Interviewer: The target is a DUF4252 domain-containing protein from Bacteroidota.

Target sequence: MKKILFILPLLLFFTMCKSSKTTTAPVKETVEVRYRDDFRAATATEKTAVLKSLKAAAANYSVLIFTQNFKGEKIVVSNATKKLYSDYVISNLKTGIADKTRIDNTVDTKIYDNLTKKEFVLLAKDAAKYKFIYLMKNPGGETTFIVTYSNTLRPLQE

Starting minibinder: MDERRREIRRKFKELRRILREFMRRNGLSEEDRQELLELFSEFKEVAEGEESEEAREEAYDALVEALVRVLPDDQEMLIKLFQILKEIKRALQ

The predicted pose of the binder on its target:
């Protein structure tokens, strides 16, 4: 009689273990990479304000700037130790800017698109060389994203 | 009742105003209007209450995803909604 009762709880544990595989793994993707430093620069005042507001002045930080073609999807930015950004991103058609966040450019940074379930990695070896990293969606293209590495902050205001 | 709670309450009043203007200007169906108002009320209740961070995030996500699903031609208003929603989220942290 006691043996039958123990069998029932054991079956519940097996069911719970099987149910733990409910998450869909992200699809890893490469990105189109560009390097550009010929932007018209933002004013020194705007640059200083952006770096101060994000606490991104130190050399180990870069600013990740979401630019064109975001339509409200959730983007998650993380590294091996923490989540850096998690929110919905929509591009302003007048400025071409959607949002911005700080990243640690000494480690790899993962960017996950919750709409398409695709992710890619900004490699530390690339990010460490560039202060301003621009990210846009690539509608109709072969990759979800285009990354532009730069040391020039373009104007973020109209 | 501290200054942060008053700030959050002011932001929810602004969000409600902008949300109602968004719905009016874009001619949303009665079903979509009711869904958005219910999700707004749920987010406000969870944000102002003693709920977990997970419950707050879930209510925030539900409201924003519903706004994105209706995707109106009025992108300027949607951007304003996103701005105030992000301000509320930051104030709750």
């Amino acid at each position: 009689m006691k043996k039958i009762l123990f069998i029932l709880p054991l079956l519940l544990f097996f069911t719970m273990c099987k149910s733990s595989k409910t998450t869909t793994a992200p699809v890893k993707e490469t990105v189109e990479v560009r390097y550009r430093d010929d932007f018209r620069a933002a004013t020194a005042t705007e640059k200083t304000a952006v770096l101060k507001s994000l606490k991104a002045a130190a050399a180990n930080y870069s600013v990740l700037i979401f630019t064109q073609n975001f339509k409200g999807e959730k983007i998650v930015v993380s590294n091996a130790t923490k989540k850096l950004y998690s929110d919905y991103v929509i591009s302003n058609l007048k400025t071409g800017i959607a949002d911005k966040t700080r990243i640690d450019n000494t480690v790899d940074t993962k960017i996950y698109d919750n709409l398409t379930k695709k992710e890619f990695v900004l490699l530390a070896k690339d990010a460490a060389k560039y202060k301003f990293i621009y990210l846009m969606k690539n509608p109709g293209g072969e990759t979800t994203f285009i990354v532009t590495y730069s040391n020039t902050l373009r104007p973020l205001q109209e | 009742m501290d200054e942060r709670r008053r700030e959050i309450r002011r932001k929810f009043k602004e969000l409600r105003r902008i949300l109602r203007e968004f719905m009016r200007r874009n001619g949303l169906s009665e079903e979509d209007r009711q869904e958005l108002l219910e999700l707004f009320s749920e987010f406000k209740e969870v944000a102002e209450g003693e709920e977990s961070e997970e419950a707050r995030e879930e209510a925030y996500d539900a409201l924003v995803e519903a706004l994105v699903r209706v995707l109106p031609d009025d992108q300027e208003m949607l951007i304003k909604l996103f701005q105030i929603l992000k301000e509320i989220k930051r104030a709750l942290q």

Designer: Every structure and binding outcome here comes from prediction, and nothing has been measured.

Interviewer: What happens with E57Q, D61N and L78M in the binder? E57 and D61 form salt bridges with target K74, D61 also hydrogen-bonds to and rests against target Y88, and L78 meets target I90.

Designer: Predicted affinity is lower, so the starting design stays. Q57 has no steady contact, N61 only rests against Y88, M78 grazes I90, and binder I79 loses I90. Neutralizing both partners of the positive K74 probably costs something, though the mutations' effects can't be separated.

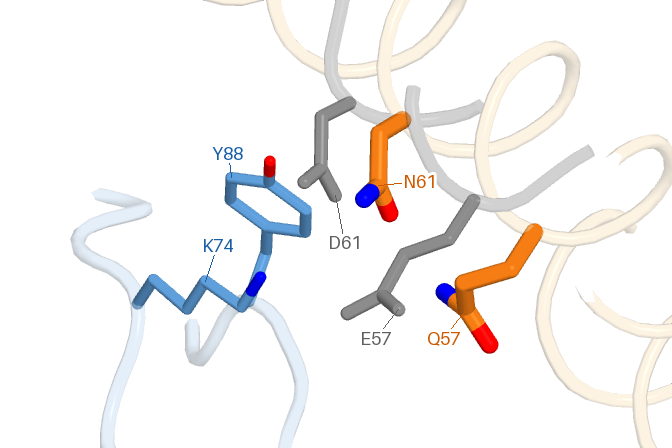
D61N and E57Q beside target K74 and Y88, with old side chains gray, new ones orange and target residues blue. The close-ups each come from a single predicted structure, whose polar contacts are dashed; the text goes by what most predictions agree on, which may be fewer bonds.

Interviewer: And K86A? That binder lysine hydrogen-bonds to target Y85 and the Y88 backbone, lies against D87 and forms a salt bridge with D99.

Designer: It is predicted to destabilize the complex greatly. Alanine keeps none of those contacts, presumably because it lacks both the reach and the charged tip that let lysine serve several partners.

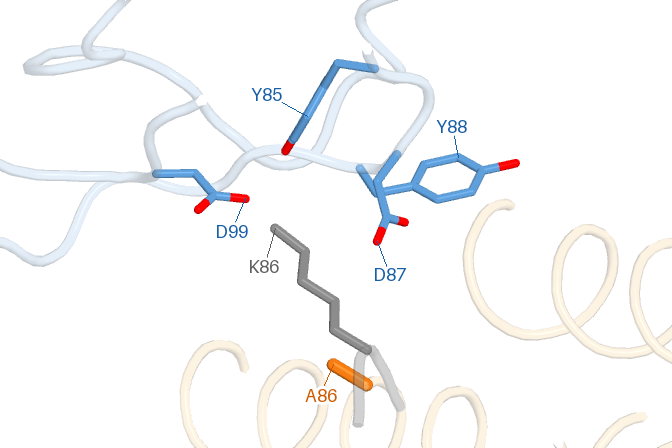
K86A with target Y85, D87, Y88 and D99.

Interviewer: Take Y60R, D61T and K89Y together. Binder Y60 hydrogen-bonds to target D87 and leans on D87 and Y88. D61 holds target K74 and Y88, while K89 bonds to the target's S86 backbone and pairs with D87.

Designer: Predicted affinity is much lower. The binder has no reliable placement, so new contacts can't be read. Changing both partners of D87 along with a partner of K74 may remove too much polar anchoring.

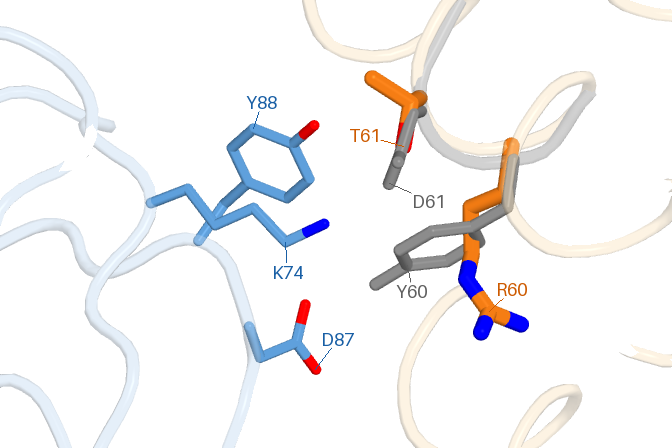
Y60R and D61T laid onto the earlier pose, near target K74, D87 and Y88.

Interviewer: What about E76W, K86V and K89Y? Binder E76 pairs with target K94, and the two lysines bond along target Y85 to Y88 and to D99.

Designer: The model predicts a far less stable complex and can't dock this variant with confidence. All three residues lose the charge behind their salt bridges. Losing K86 could be enough, judging by the alanine variant.

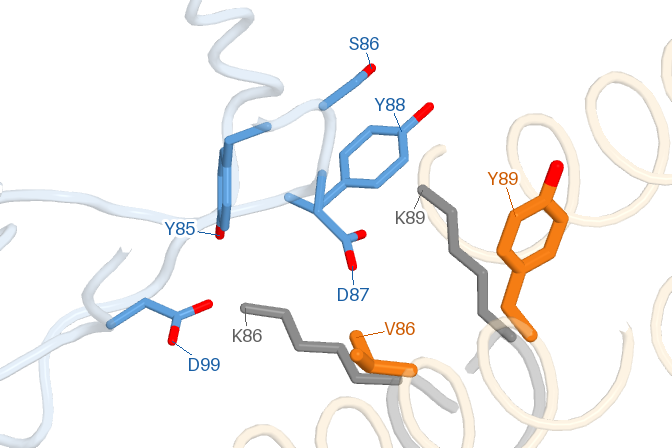
K86V and K89Y overlaid on the earlier pose, with target Y85, S86, D87, Y88 and D99.

Interviewer: Binder E65 hydrogen-bonds to target Y88 and sits against it. How does E65D fare?

Designer: Predicted affinity falls steeply. Aspartate keeps both interactions, so the contacts don't explain the drop. Its shorter side chain might strain the geometry, and it generally suits a helix less well than glutamate.

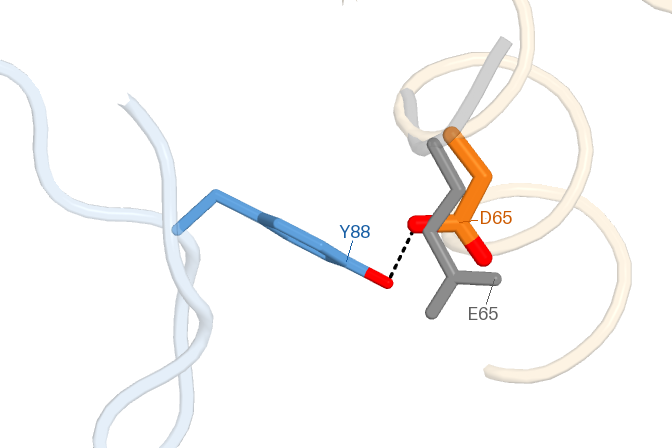
E65D next to target Y88.

Interviewer: What does D2A do? D2, in the binder's first helix, has no steady target contact.

Designer: Predicted affinity is about the same, and the mutation isn't kept. Alanine doesn't engage the target either, so this position seems to matter little.

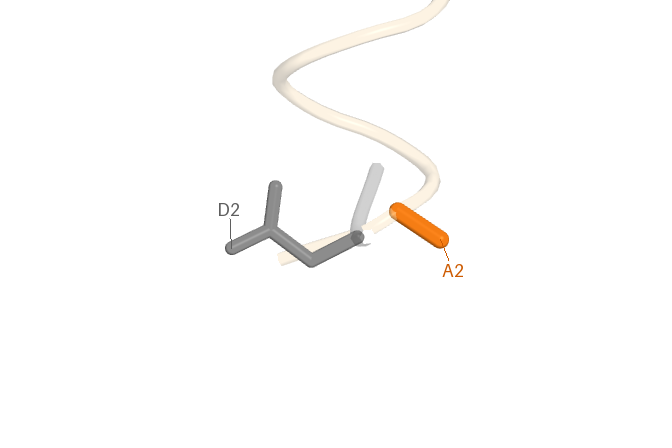
D2A, with no target residue close enough to draw.

Interviewer: Consider Q75V, F82M and K89T. Binder Q75 brushes target I90, F82 lies against target G72, Y88 and I90, and K89 holds target S86 and D87.

Designer: Together they are predicted to destabilize the complex severely, leaving its arrangement uncertain. Threonine can't reproduce the lysine's salt bridge, which is one possible cause, but no mutation is isolated here.

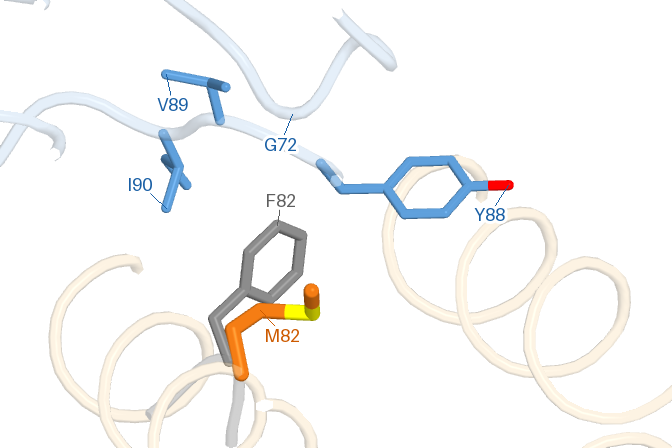
F82M placed on the earlier pose, among target G72, Y88, V89 and I90.

Interviewer: How about V64Y, E65L and L71W? Binder V64 and E65 both touch target Y88, E65 with a hydrogen bond, while L71 sits in a binder loop without steady target contact.

Designer: Predicted affinity is far lower, with no trustworthy binding position. Tyrosine could crowd Y88, and leucine can't make the side-chain hydrogen bond, though both explanations are guesses.

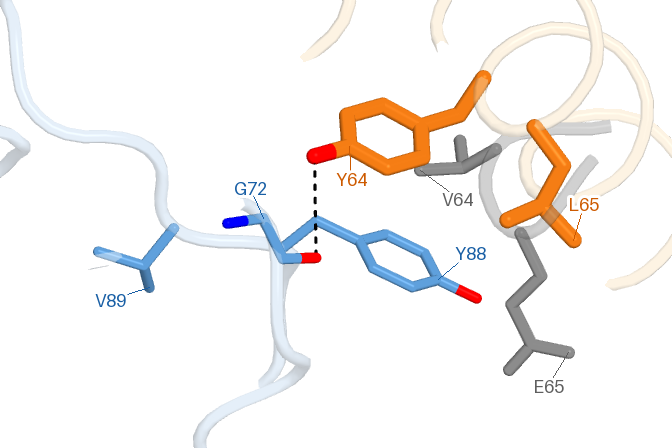
V64Y and E65L near target G72, Y88 and V89.

Interviewer: Suppose the only mutation is E65M, again replacing the glutamate bonded to target Y88.

Designer: That is predicted to destabilize the complex. Methionine still lies against Y88 but loses the hydrogen bond. Together with the aspartate result, this suggests that both length and a polar tip matter.

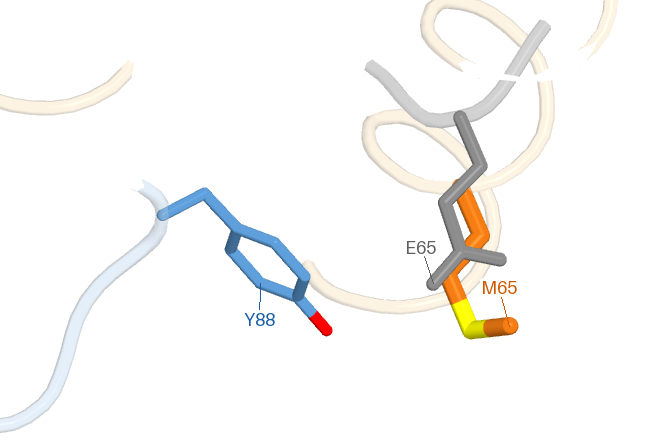
E65M beside target Y88.

Interviewer: And V64S, F82I and K89L? Binder V64 meets target Y88, F82 spans target G72, Y88 and I90, and K89 bonds to target S86 and D87.

Designer: Predicted affinity drops sharply, and the model can't settle on a placement. Two nonpolar contacts change and a salt bridge becomes impossible. Every variant replacing K89 has fared poorly, but always with other mutations present.

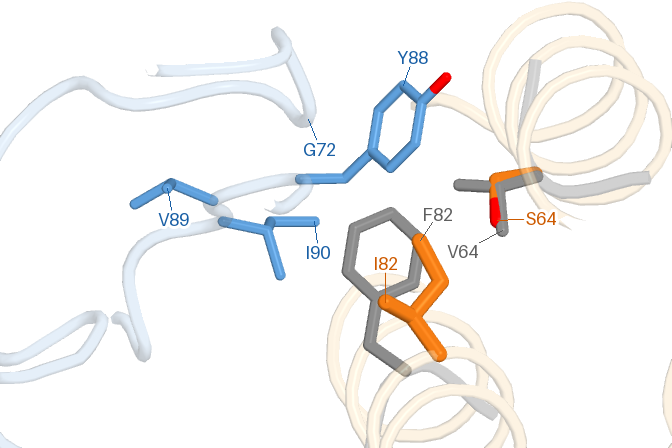
F82I and V64S superimposed on the earlier pose, with target G72, Y88, V89 and I90.

Interviewer: Binder V68 rests against target G72. What comes of V68N?

Designer: A much less stable complex is predicted, with no dependable docking. Glycine has no side chain, so a small nonpolar residue can nestle against its backbone. Asparagine probably puts a polar group there without a good partner.

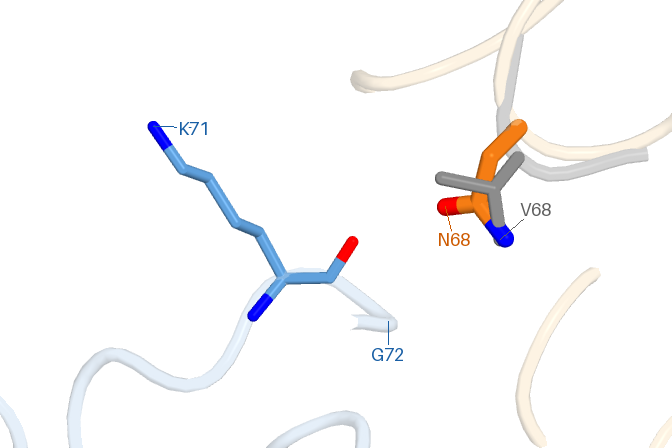
V68N laid onto the earlier pose, near target K71 and G72.

Interviewer: What about D61T alone? The binder's aspartate pairs with target K74 and both touches and hydrogen-bonds to target Y88.

Designer: Predicted affinity is much lower. Threonine only skims Y88, and the salt bridge and hydrogen bond are gone. Asparagine lost those bonds too, so the carboxylate appears important.

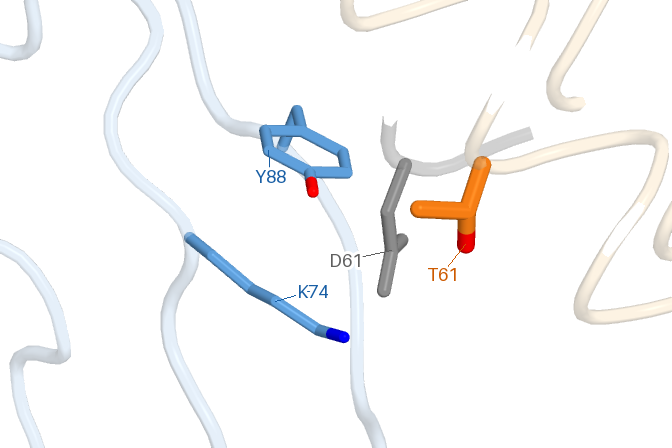
D61T with target K74 and Y88.

Interviewer: Now Q75H, I79Y and E87Q. Binder Q75 makes slight contact with target I90, I79 sits against I90, and binder E87 has no steady partner.

Designer: Predicted affinity is higher, making this the best design so far, and all three carry forward. H75 lies against target I90 and L93 and hydrogen-bonds to the S91 backbone. Y79 covers target I90, S91 and N92, while Q87 remains unengaged. The rings likely extend the interface onto this target loop, though no mutation can be credited individually.

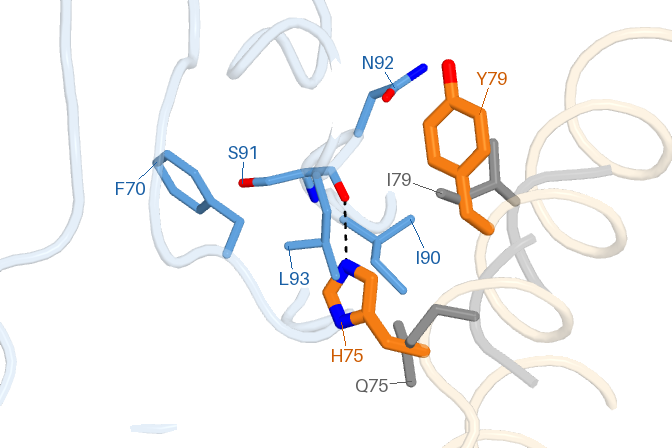
I79Y and Q75H with target F70, I90, S91, N92 and L93.

Interviewer: How does E65D behave in this design, where E65 still touches and hydrogen-bonds to target Y88?

Designer: It is again predicted to destabilize the complex, by a smaller margin. Both interactions survive once more, so the cause isn't evident from the contacts.

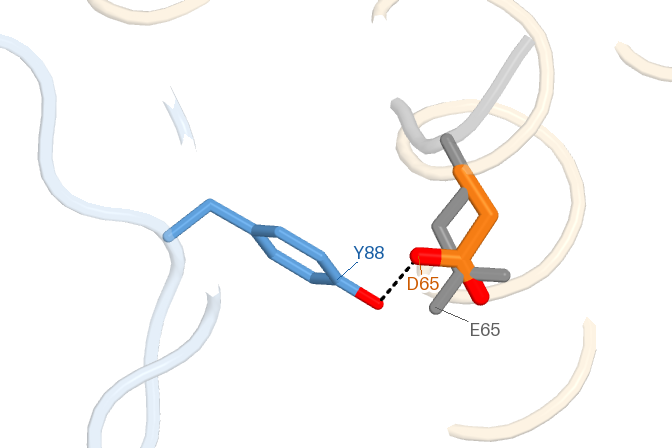
E65D shown against target Y88.

Interviewer: And E65A, trimming that same partner of target Y88 to a methyl group?

Designer: Predicted affinity is lower, so glutamate stays. Alanine makes no steady contact, and binder V68 loses target G72 as well. E65 may help seat this stretch of helix.

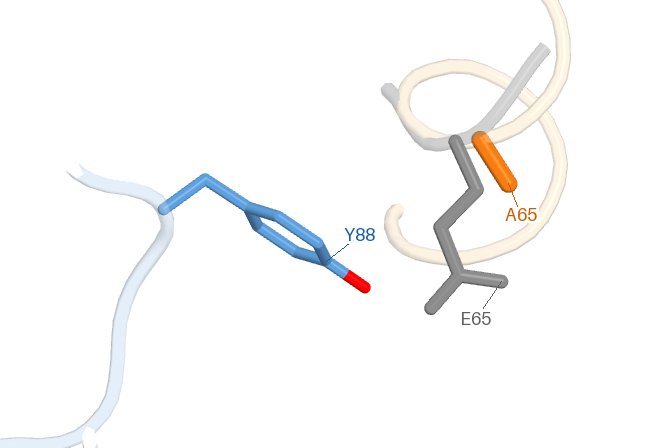
E65A near target Y88.

Interviewer: What about H75Y? The binder's histidine touches target I90 and L93 and bonds to the S91 backbone.

Designer: Predicted affinity is essentially unchanged, and histidine stays. Tyrosine keeps I90 and L93 and adds target K71, but loses the S91 bond. Elsewhere, binder E76 regains its salt bridge to target K94, and binder K86 its hydrogen bond to target Y85. Gains and losses may cancel.

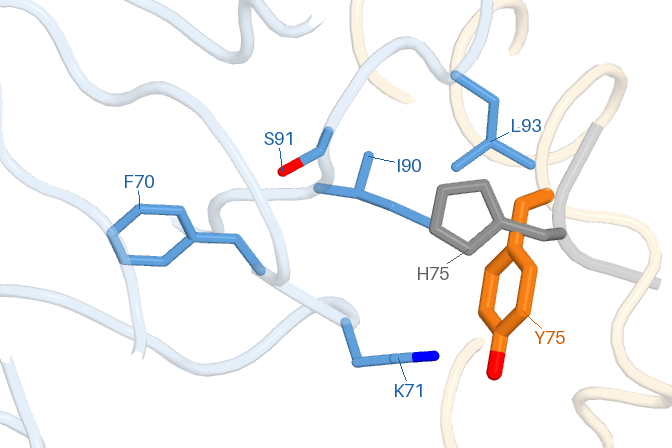
H75Y among target F70, K71, I90, S91 and L93.

Interviewer: Binder F82 lies against target G72, Y88 and I90. What does F82L do?

Designer: It is predicted to stabilize the complex, and it joins the best design so far. Leucine touches only I90, so added contact isn't the explanation. It may let the helix settle more comfortably. Methionine and isoleucine appeared only in combinations, so we can't say whether they would suit this spot alone.

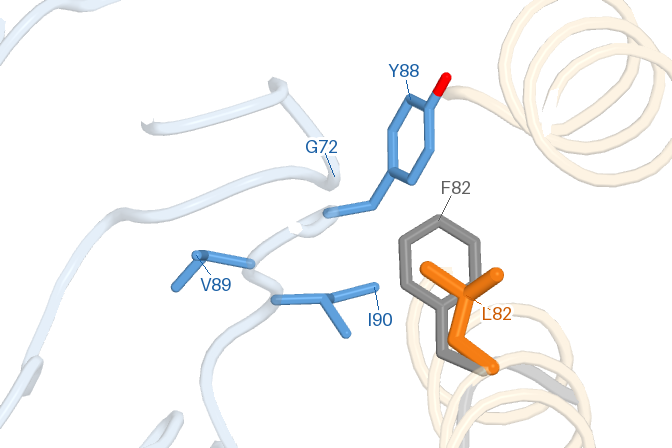
F82L with target G72, Y88, V89 and I90.

Interviewer: Then K44R, V64G and M77A? Binder V64 touches target Y88, while K44 and M77 have no steady target contacts.

Designer: Predicted affinity holds about level, and none is kept. R44 and A77 stay unengaged, and G64 hardly reaches Y88. Binder D61 trades its packing against Y88 for a backbone hydrogen bond, E65 loses its hydrogen bond to Y88, and L82 gains contact with that ring. Binder E57 also pairs with K83. These shifts may offset the missing valine.

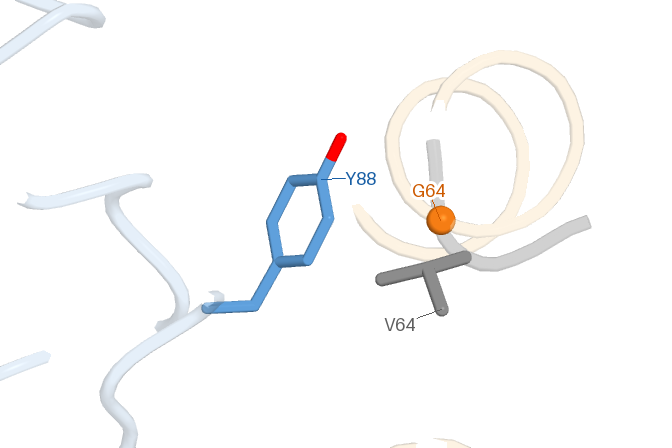
V64G beside target Y88.

Interviewer: Which design comes out best overall?

Designer: The one carrying Q75H, I79Y, F82L and E87Q. Its predicted affinity is far higher than at the start, and its interface is modelled with confidence.

Final sequence: MDERRREIRRKFKELRRILREFMRRNGLSEEDRQELLELFSEFKEVAEGEESEEAREEAYDALVEALVRVLPDDHEMLYKLLQILKQIKRALQ

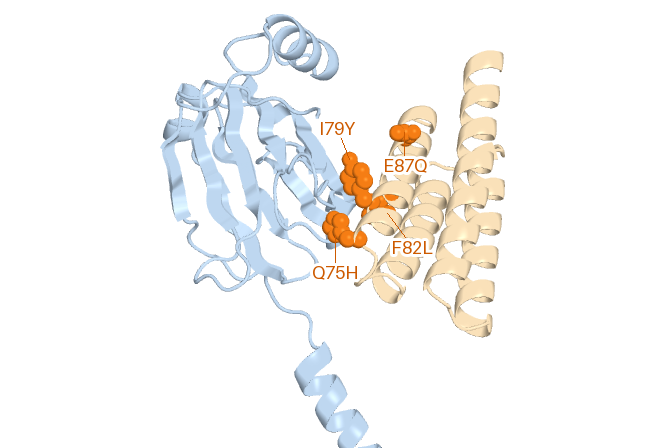
The final complex, with the target pale blue, the binder pale orange and side chains that differ from the start as orange spheres.

Interviewer: So what does this target want from a binder?

Designer: The predictions favor two helices gripping the target's strand around D87, Y88 and I90. On the binder's third helix, they favor aspartate at 61 for target K74 and Y88, glutamate at 65 for Y88, and a small nonpolar side chain at 68 against G72. Binder Y60 also meets D87 and Y88, though it was never changed alone, and position 64 seems able to lose its side chain.

On the fourth helix, leucines at 78 and 82 meet target I90, with leucine preferred over phenylalanine at 82. Rings at 75 and 79 reach the adjoining target loop, where Y79 hydrogen-bonds to N92 in the final model. Positive residues complete the grip: binder K86 and R90 pair with target D99, and binder K89 with target D87.

The predictions argue against removing the charge at binder 61 or 86, shortening 65 or making it nonpolar, and putting asparagine at 68. With less certainty, they also discourage replacing K89.